Designing a nanobody against a Chloroflexota glyoxalase-like protein

A threonine stands out on one of the target's strands, a polar side chain beside a stretch of small, mostly nonpolar residues. The target is a glyoxalase-like domain-containing protein from unclassified Chloroflexota, and the binder is a nanobody. Every structure and binding change described here is a computer's prediction rather than an experimental observation.

Target sequence: MSLRVLEVVIDCADHGSVVEFWAAALGYERQEVNEQYVGLVPPQPATPGRPPILFQKVPEPKVVKNRVHLDLAGDVMADEVARLVGLGATVIAERSLGALTWTVMADPAGNEFCVSGG

Starting nanobody: QVQLQESGGGLVQPGGSLRLSCAASGRTTGVANRSWFRQAPGKEREFVAVAAVVIDKTFYADSVQGRFTVSRDDAKNTVYLQMNSLKPEDTAVYYCAIDLRLEDGSSTRYWGQGTQVTVSA

Computed backbone of the complex, before any changes:
Amino acid sequence: MSLRVLEVVIDCADHGSVVEFWAAALGYERQEVNEQYVGLVPPQPATPGRPPILFQKVPEPKVVKNRVHLDLAGDVMADEVARLVGLGATVIAERSLGALTWTVMADPAGNEFCVSGG
Amino acid sequence: QVQLQESGGGLVQPGGSLRLSCAASGRTTGVANRSWFRQAPGKEREFVAVAAVVIDKTFYADSVQGRFTVSRDDAKNTVYLQMNSLKPEDTAVYYCAIDLRLEDGSSTRYWGQGTQVTVSA
Repeated sequence: MSLRVLEVVIDCADHGSVVEFWAAALGYERQEVNEQYVGLVPPQPATPGRPPILFQKVPEPKVVKNRVHLDLAGDVMADEVARLVGLGATVIAERSLGALTWTVMADPAGNEFCVSGG
Repeated sequence: QVQLQESGGGLVQPGGSLRLSCAASGRTTGVANRSWFRQAPGKEREFVAVAAVVIDKTFYADSVQGRFTVSRDDAKNTVYLQMNSLKPEDTAVYYCAIDLRLEDGSSTRYWGQGTQVTVSA
């Protein structure tokens, strides 16, 4: 077995607000590739759990909830939710499983993701 | 598509209070967030507080936690910011914002024109 997760690919309509959002949200650096692709890479030095993200322009619009989403953790969930709203995210739901809680959010392009505490 | 009108700004002494209001008109469906930002002279606009409409919860920047309270009156399409224990560093133009979710799931943020708050002896 030799497969490993290299990066996360996100389809998008353009490399505007959604790329800027994720760069700021994760502290990632933007890397231009070509007209179809823009990358976001973690700052050096490399740390575990911070895969690069590649944004691929596609003609298809998003029409339904994503079946794959990022599941993010921060030190204090409420502080991270507030920060992400400031950057352009919207709050969709709050969920729980036993004592675990998390907030479901959408980026400016409508891609759903989750935020939990540390 | 939506128009925002802020009011309630003014001059206040340190330790005082002000209440800002922001009424929305036009399209009022698809509202996700009602929020407040501020911009001090020579600084970037910064987040202050949000009412997350869908889950009916509020979130605050660290600098205002415990002093400011955001609330809403849905019947009037209005969001409020109660500002207590004001400090000189709270001096800024305060902007309200509304995030609307569009049919494709994306969101657009609309801004008010701003209201000046000055905290000075």

Numbering is sequential along each chain, with no antibody scheme. The threonine is T90, on the target strand running to E94, and the nanobody's CDR1 and CDR3 both touch it. CDR2 lies farther along that strand and, with the framework, covers the helix spanning A78 to G86. All swaps are in the binder, and each mutant is made from and compared with the running best.

1. Q: By your best estimate, does A52P strengthen, weaken or preserve binding? A: Strengthens, by this estimate. In CDR2, the proline rests against target V91 as the alanine did, and binder V54 now reaches target V91 and I92. Proline restricts the backbone, so it may hold the loop in a shape that suits the strand. A52P enters the running best.

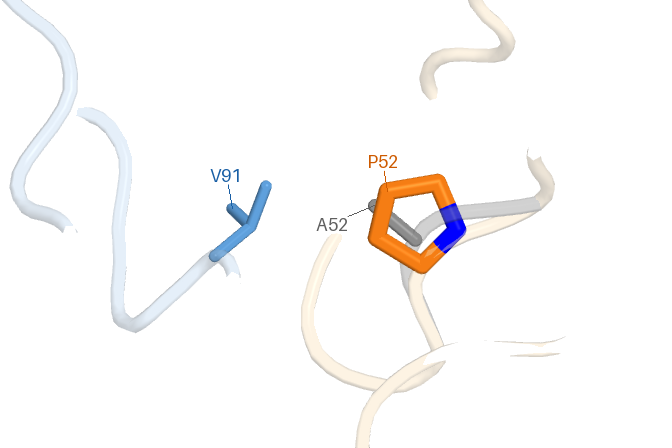
A52P beside target V91, with the old side chain in gray, the new one in orange and target residues in blue. These views use one predicted model apiece and draw its polar contacts as dashes; the discussion ignores those that don't recur across predictions.

2. Q: Is predicted binding gained or reduced with A32L? A: Reduced. This CDR1 position touches target T90 with either side chain. However, binder N33 loses its hydrogen bond to the target's A89 backbone, binder V54 leaves V91, and binder R101 leaves I92. In this setting, the extra bulk seems to unsettle the surrounding loops. A32 stays.

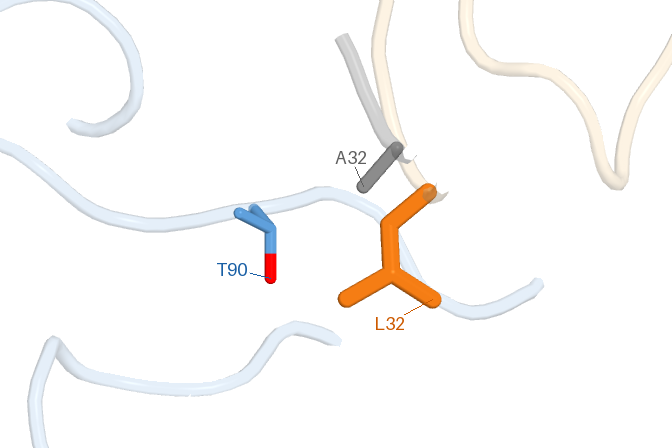
A32L beside target T90.

3. Q: Is P52F+K57H expected to be a gain-of-affinity change? A: No, it sharply reduces predicted affinity. The mutant has no reliable placement on the target. Before these CDR2 swaps, P52 sat against target V91 and K57 formed a salt bridge with target E94. Phenylalanine may crowd the first spot, and a shorter, mostly neutral histidine may fail at the second, but their effects cannot be separated. Both are dropped.

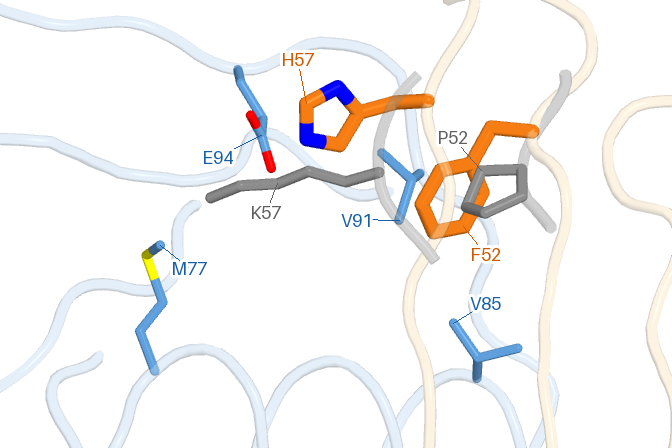
P52F+K57H with target M77, V85, V91 and E94.

4. Q: Does F59A leave predicted binding unchanged? A: No, it goes down steeply. The phenylalanine, in CDR2, covers A78, V81 and A82 on the target helix, and without it no dependable complex emerges. A methyl group probably cannot span this nonpolar patch as a ring does. F59 stays.

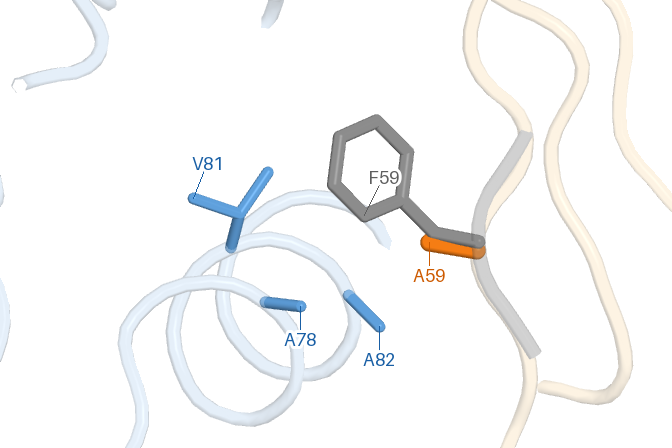
F59A with target A78, V81 and A82.

5. Q: Would you estimate that D99S strengthens, weakens or preserves binding? A: Preserves it, by this estimate. Serine at this CDR3 position still touches target T90. Binder N33 moves its backbone partner from target A89 to V91, and binder I55 reaches E94, while binder A32 and V54 lose their respective contacts with T90 and V91. The exchanges appear to cancel, suggesting that the charge is dispensable here. The running best keeps D99.

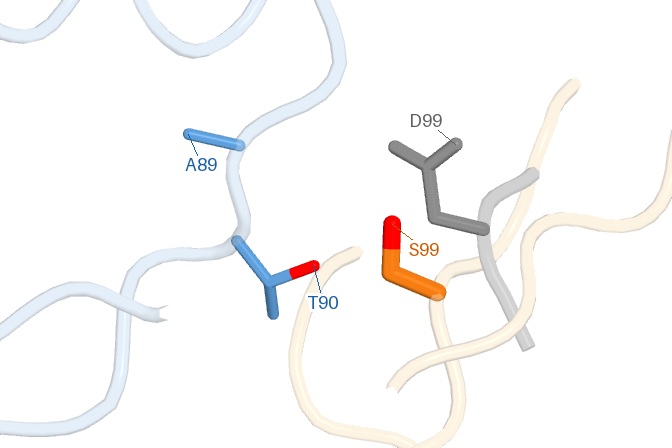
D99S with target A89 and T90.

6. Q: Is modelled binding gained or reduced with V54N? A: Gained. The CDR2 valine lay against target V91 and I92, whereas the asparagine hydrogen-bonds to the backbone of I92. Even a strand of nonpolar residues has polar backbone groups, and satisfying one seems to be worth more here than the valine's packing. V54N joins A52P in the running best.

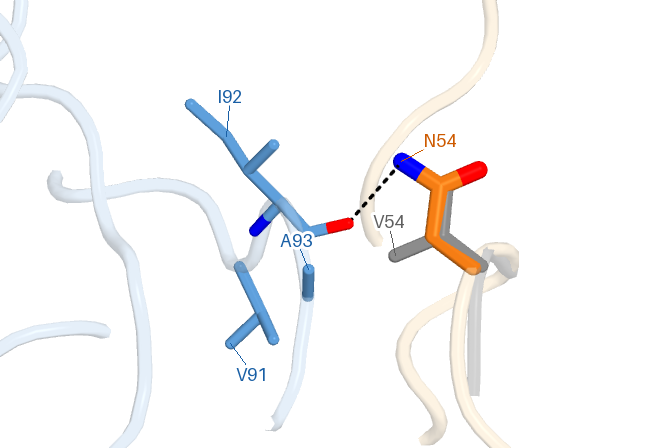
V54N with target V91, I92 and A93.

7. Q: Is G105Q a predicted gain-of-affinity swap? A: No, computed affinity falls a long way. The CDR3 glycine only grazes target A109 and G110, yet the mutant cannot be placed with any certainty. So light a contact does not explain the loss. The loop may need glycine's unusual backbone angles, or may lack room for a side chain. G105 stays.

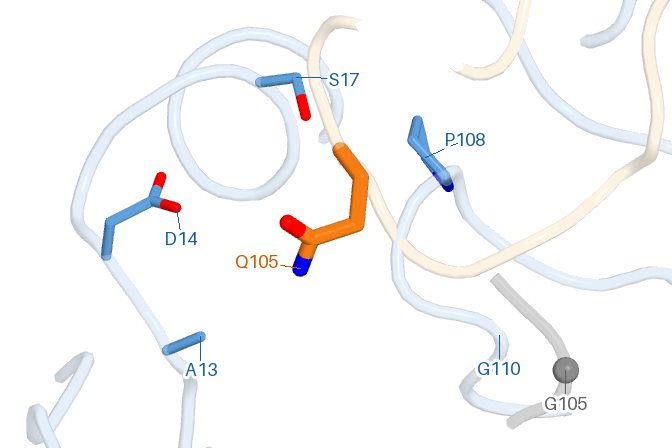
G105Q, laid onto the earlier design's pose, with target A13, D14, S17, P108 and G110.

8. Q: Does I55V+D104G leave computed binding unchanged? A: No, it goes down. In CDR2, valine keeps the isoleucine's contacts with target V91 and A93. In CDR3, glycine skims target K62 and A109 much as the aspartate did. What disappears is binder N54's hydrogen bond to the target's I92 backbone. A shorter neighbor or a looser CDR3 could be responsible, and neither swap is kept.

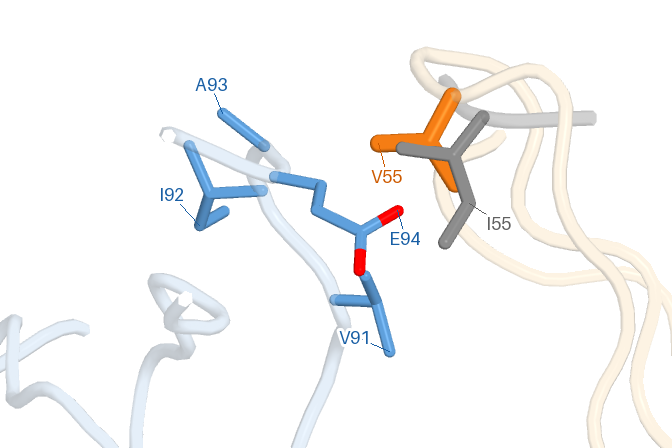
I55V with target V91, I92, A93 and E94.

9. Q: Should we expect R101S to strengthen, weaken or preserve binding? A: Preserve it, by this estimate. The CDR3 arginine hydrogen-bonds to target T90 and leans on I92, while serine makes no lasting contact. Binder N54 also shifts its hydrogen bond from the target's I92 backbone to that of V91. The arginine's contacts look useful but apparently add little overall in this design. With no gain, R101 remains.

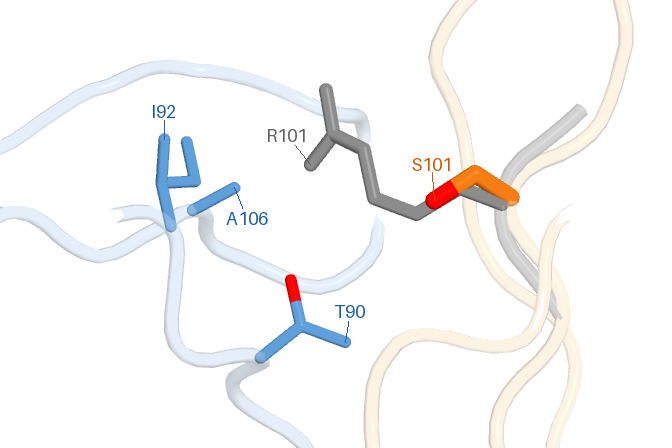
R101S with target T90, I92 and A106.

10. Q: Is predicted binding gained or reduced with N33L+S106Y? A: Greatly reduced. No trustworthy bound arrangement is found. In CDR1, N33 had touched target T90 and hydrogen-bonded to the A89 backbone, a bond that a leucine side chain cannot make. In CDR3, S106 had rested on target A109, where tyrosine may be too large. Either swap or both could be at fault, and both are discarded.

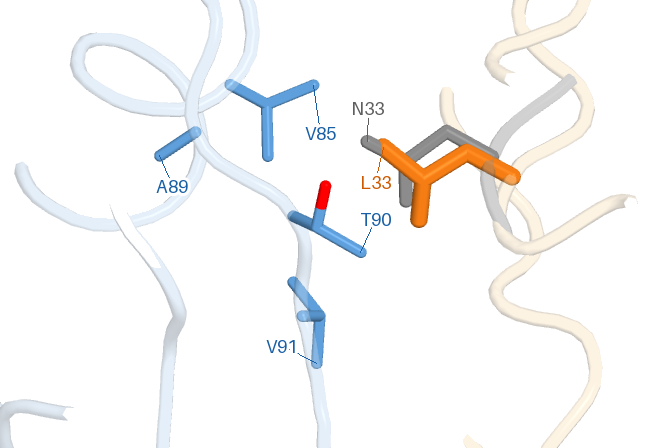
N33L with target V85, A89, T90 and V91.

11. Q: Is I55Y modelled as a gain-of-affinity swap? A: No, predicted affinity drops heavily. The tyrosine keeps target V91, gives up A93, and touches and hydrogen-bonds to E94, which binder K57 no longer lies against. The ring may fit the strand poorly and intrude on the lysine, at a cost that the new hydrogen bond does not repay. I55 stays.

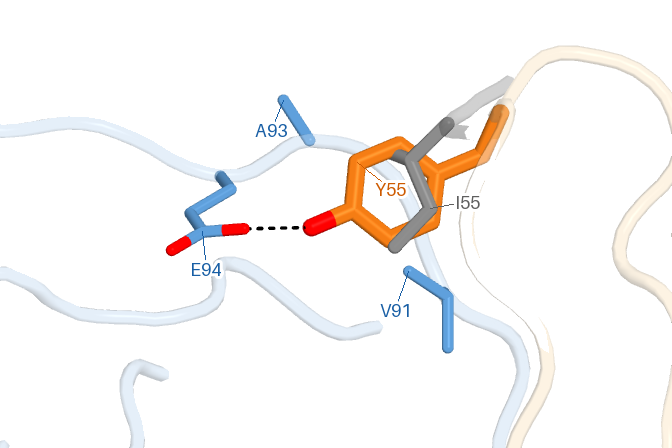
I55Y with target V91, A93 and E94.

12. Q: Does S107D leave modelled binding unchanged? A: No, it goes far down. The CDR3 serine shares a backbone-to-backbone hydrogen bond with target P108, whereas the aspartate touches and hydrogen-bonds to T90. Binder A32 loses T90 and binder N33 loses its bond to A89, although binder R109 picks up that backbone and binder I55 reaches E94. The aspartate seems to pull CDR3 out of place at CDR1's expense, and its charge may sit poorly near the target's own D107. The serine stays.

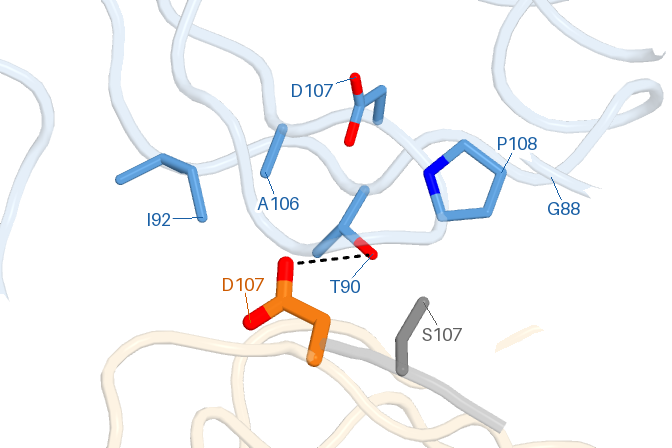
Binder S107D with target G88, T90, I92, A106, D107 and P108.

13. Q: What is your best estimate for F59W: stronger, weaker or preserved binding? A: Weaker, by this estimate. Tryptophan holds target A78 and V81 but trades A82 for V91. Along the target strand, binder A32 loses T90, and binder N33 and N54 lose their backbone hydrogen bonds, though binder R109 gains one to A89. The wider ring probably shifts how the nanobody sits. F59 is retained.

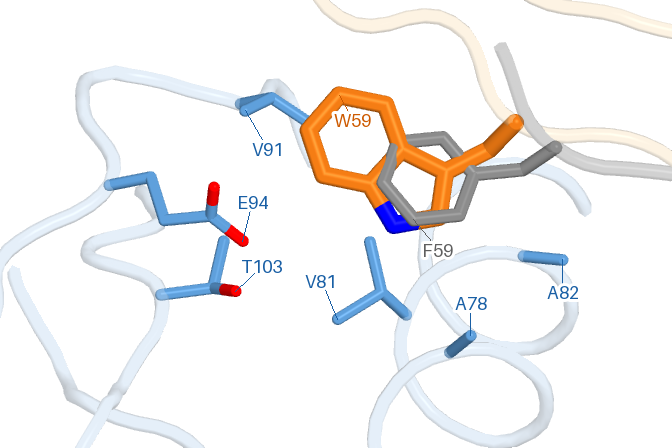
F59W with target A78, V81, A82, V91, E94 and T103.

14. Q: Is computed binding gained or reduced with V50L+F59L? A: Reduced, and by a wide margin. The mutant finds no convincing position on the target. These CDR2 residues had covered the target helix together, V50 at V85 and F59 at A78, V81 and A82. Both leucines are nonpolar, so shape is the likely problem, though the blame cannot be assigned to one. Neither is carried forward.

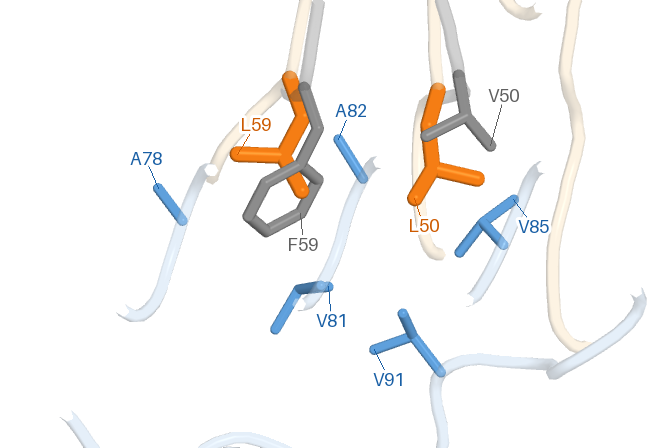
V50L+F59L with target A78, V81, A82, V85 and V91.

15. Q: Is I55L predicted to be a gain-of-affinity swap? A: No, it reduces modelled affinity. Leucine keeps target V91 and A93 and adds E94, while binder K57 stops resting against E94, as it did with tyrosine here. Leucine and isoleucine have the same size but branch differently, so this spot appears sensitive to exact shape. I55 stays.

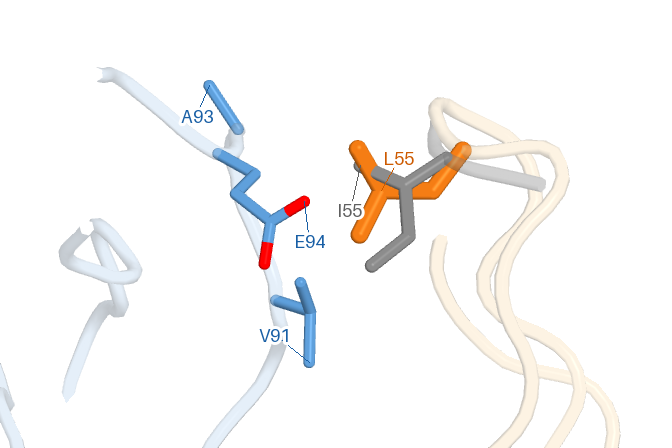
I55L with target V91, A93 and E94.

16. Q: Does P52Y leave predicted binding unchanged? A: No, it goes down markedly. Tyrosine reaches beyond target V91 to V81 and V85, and a few new contacts form elsewhere. But the binder's framework residues F37 and F47 lose target G86 and A82, respectively, and binder N33 leaves T90. The ring seems to wedge the surfaces apart, which would also fit the earlier mutant containing P52F. P52 stays.

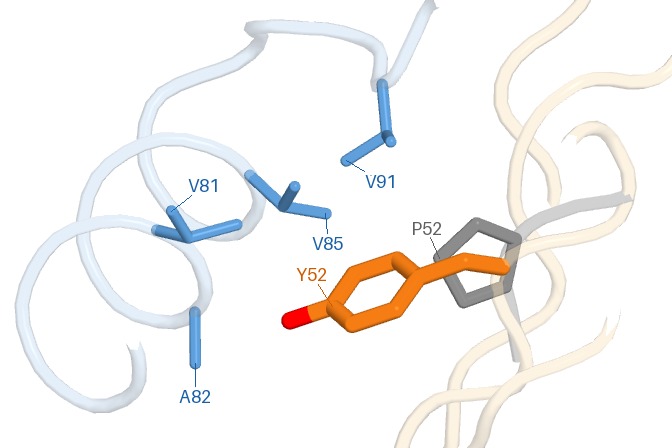
P52Y with target V81, A82, V85 and V91.

17. Q: By your estimate, does F59Y strengthen, weaken or preserve binding? A: Preserves it, by this estimate. Tyrosine covers target A78, V81 and A82 just as phenylalanine does. Binder K57 loses its packing against target E94, so that loss alone need not be costly. Taken with the alanine, leucine and tryptophan mutants, this suggests that the patch suits a single six-membered aromatic ring. The running best keeps F59.

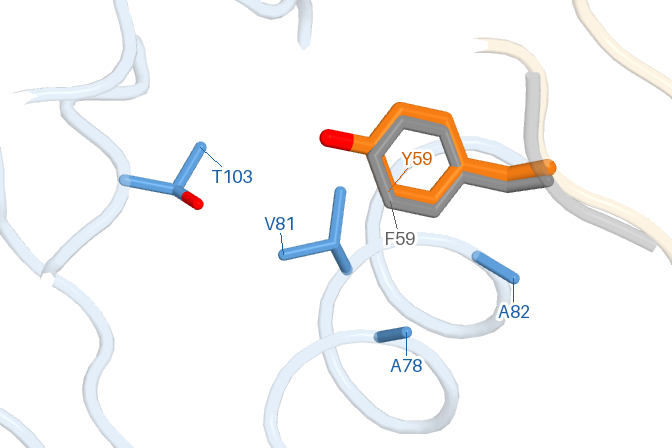
F59Y with target A78, V81, A82 and T103.

18. Q: Is predicted binding gained or reduced with A32L+L102G? A: Gained. Leucine 32 now touches target I92 as well as T90, while CDR3 position 102 makes no persistent target contact before or after. Binder D99 gains a hydrogen bond to T90, N33 reaches V91 and I55 reaches E94. In exchange, binder N33, F59 and S106 let go of target A89, A82 and A109, respectively. A32L alone was unfavorable earlier, so glycine may free room for it. However, V54N has also arrived since then, and L102G is never tried alone, so the credit is uncertain. Both swaps are kept.

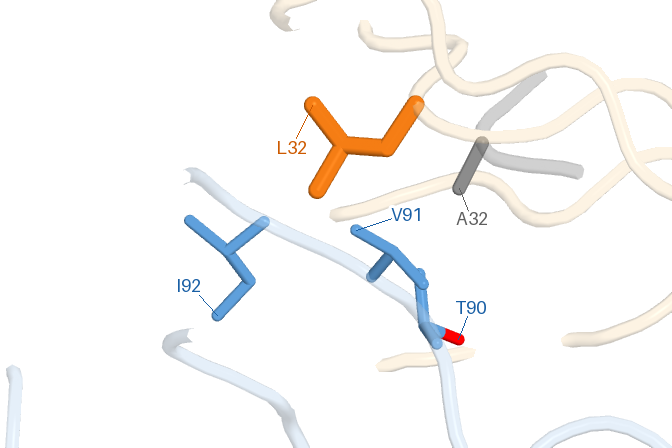
A32L with target T90, V91 and I92.

The best design overall is A32L+A52P+V54N+L102G. It is predicted to bind far better than the starting nanobody, with a confidently modelled interface.

Final nanobody: QVQLQESGGGLVQPGGSLRLSCAASGRTTGVLNRSWFRQAPGKEREFVAVAPVNIDKTFYADSVQGRFTVSRDDAKNTVYLQMNSLKPEDTAVYYCAIDLRGEDGSSTRYWGQGTQVTVSA

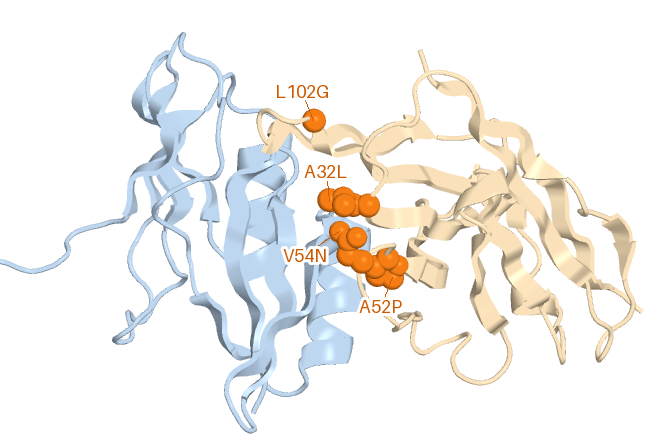
The final complex, with the target in pale blue, the binder in pale orange and side chains that differ from the start as orange spheres.

What does this target want from a binder? On its helix, the predictions favor close-fitting nonpolar cover: phenylalanine or tyrosine at binder position 59 over A78 and V81, with binder V50, F47 and F37 around A82, V85 and G86. Along its strand, they favor a compact proline at 52 against V91, isoleucine at 55 beside A93, and asparagine at 54 bonding to the backbone. Leucine at 32 is favored over T90 and I92 only in the later design, alongside N54 and G102. The final model also has binder N33 bonding to the target's V91 backbone and K57 pairing with E94, though neither is tested alone.

The predictions tolerate serine at binder position 99 or 101, at least before the last swaps. They disfavor aromatic rings at 52 and 55, leucine at 55, alanine or tryptophan at 59, glutamine in place of G105 and aspartate in place of S107. On this surface, they favor side chains that fit without displacing their neighbors over ones that simply touch more of the target.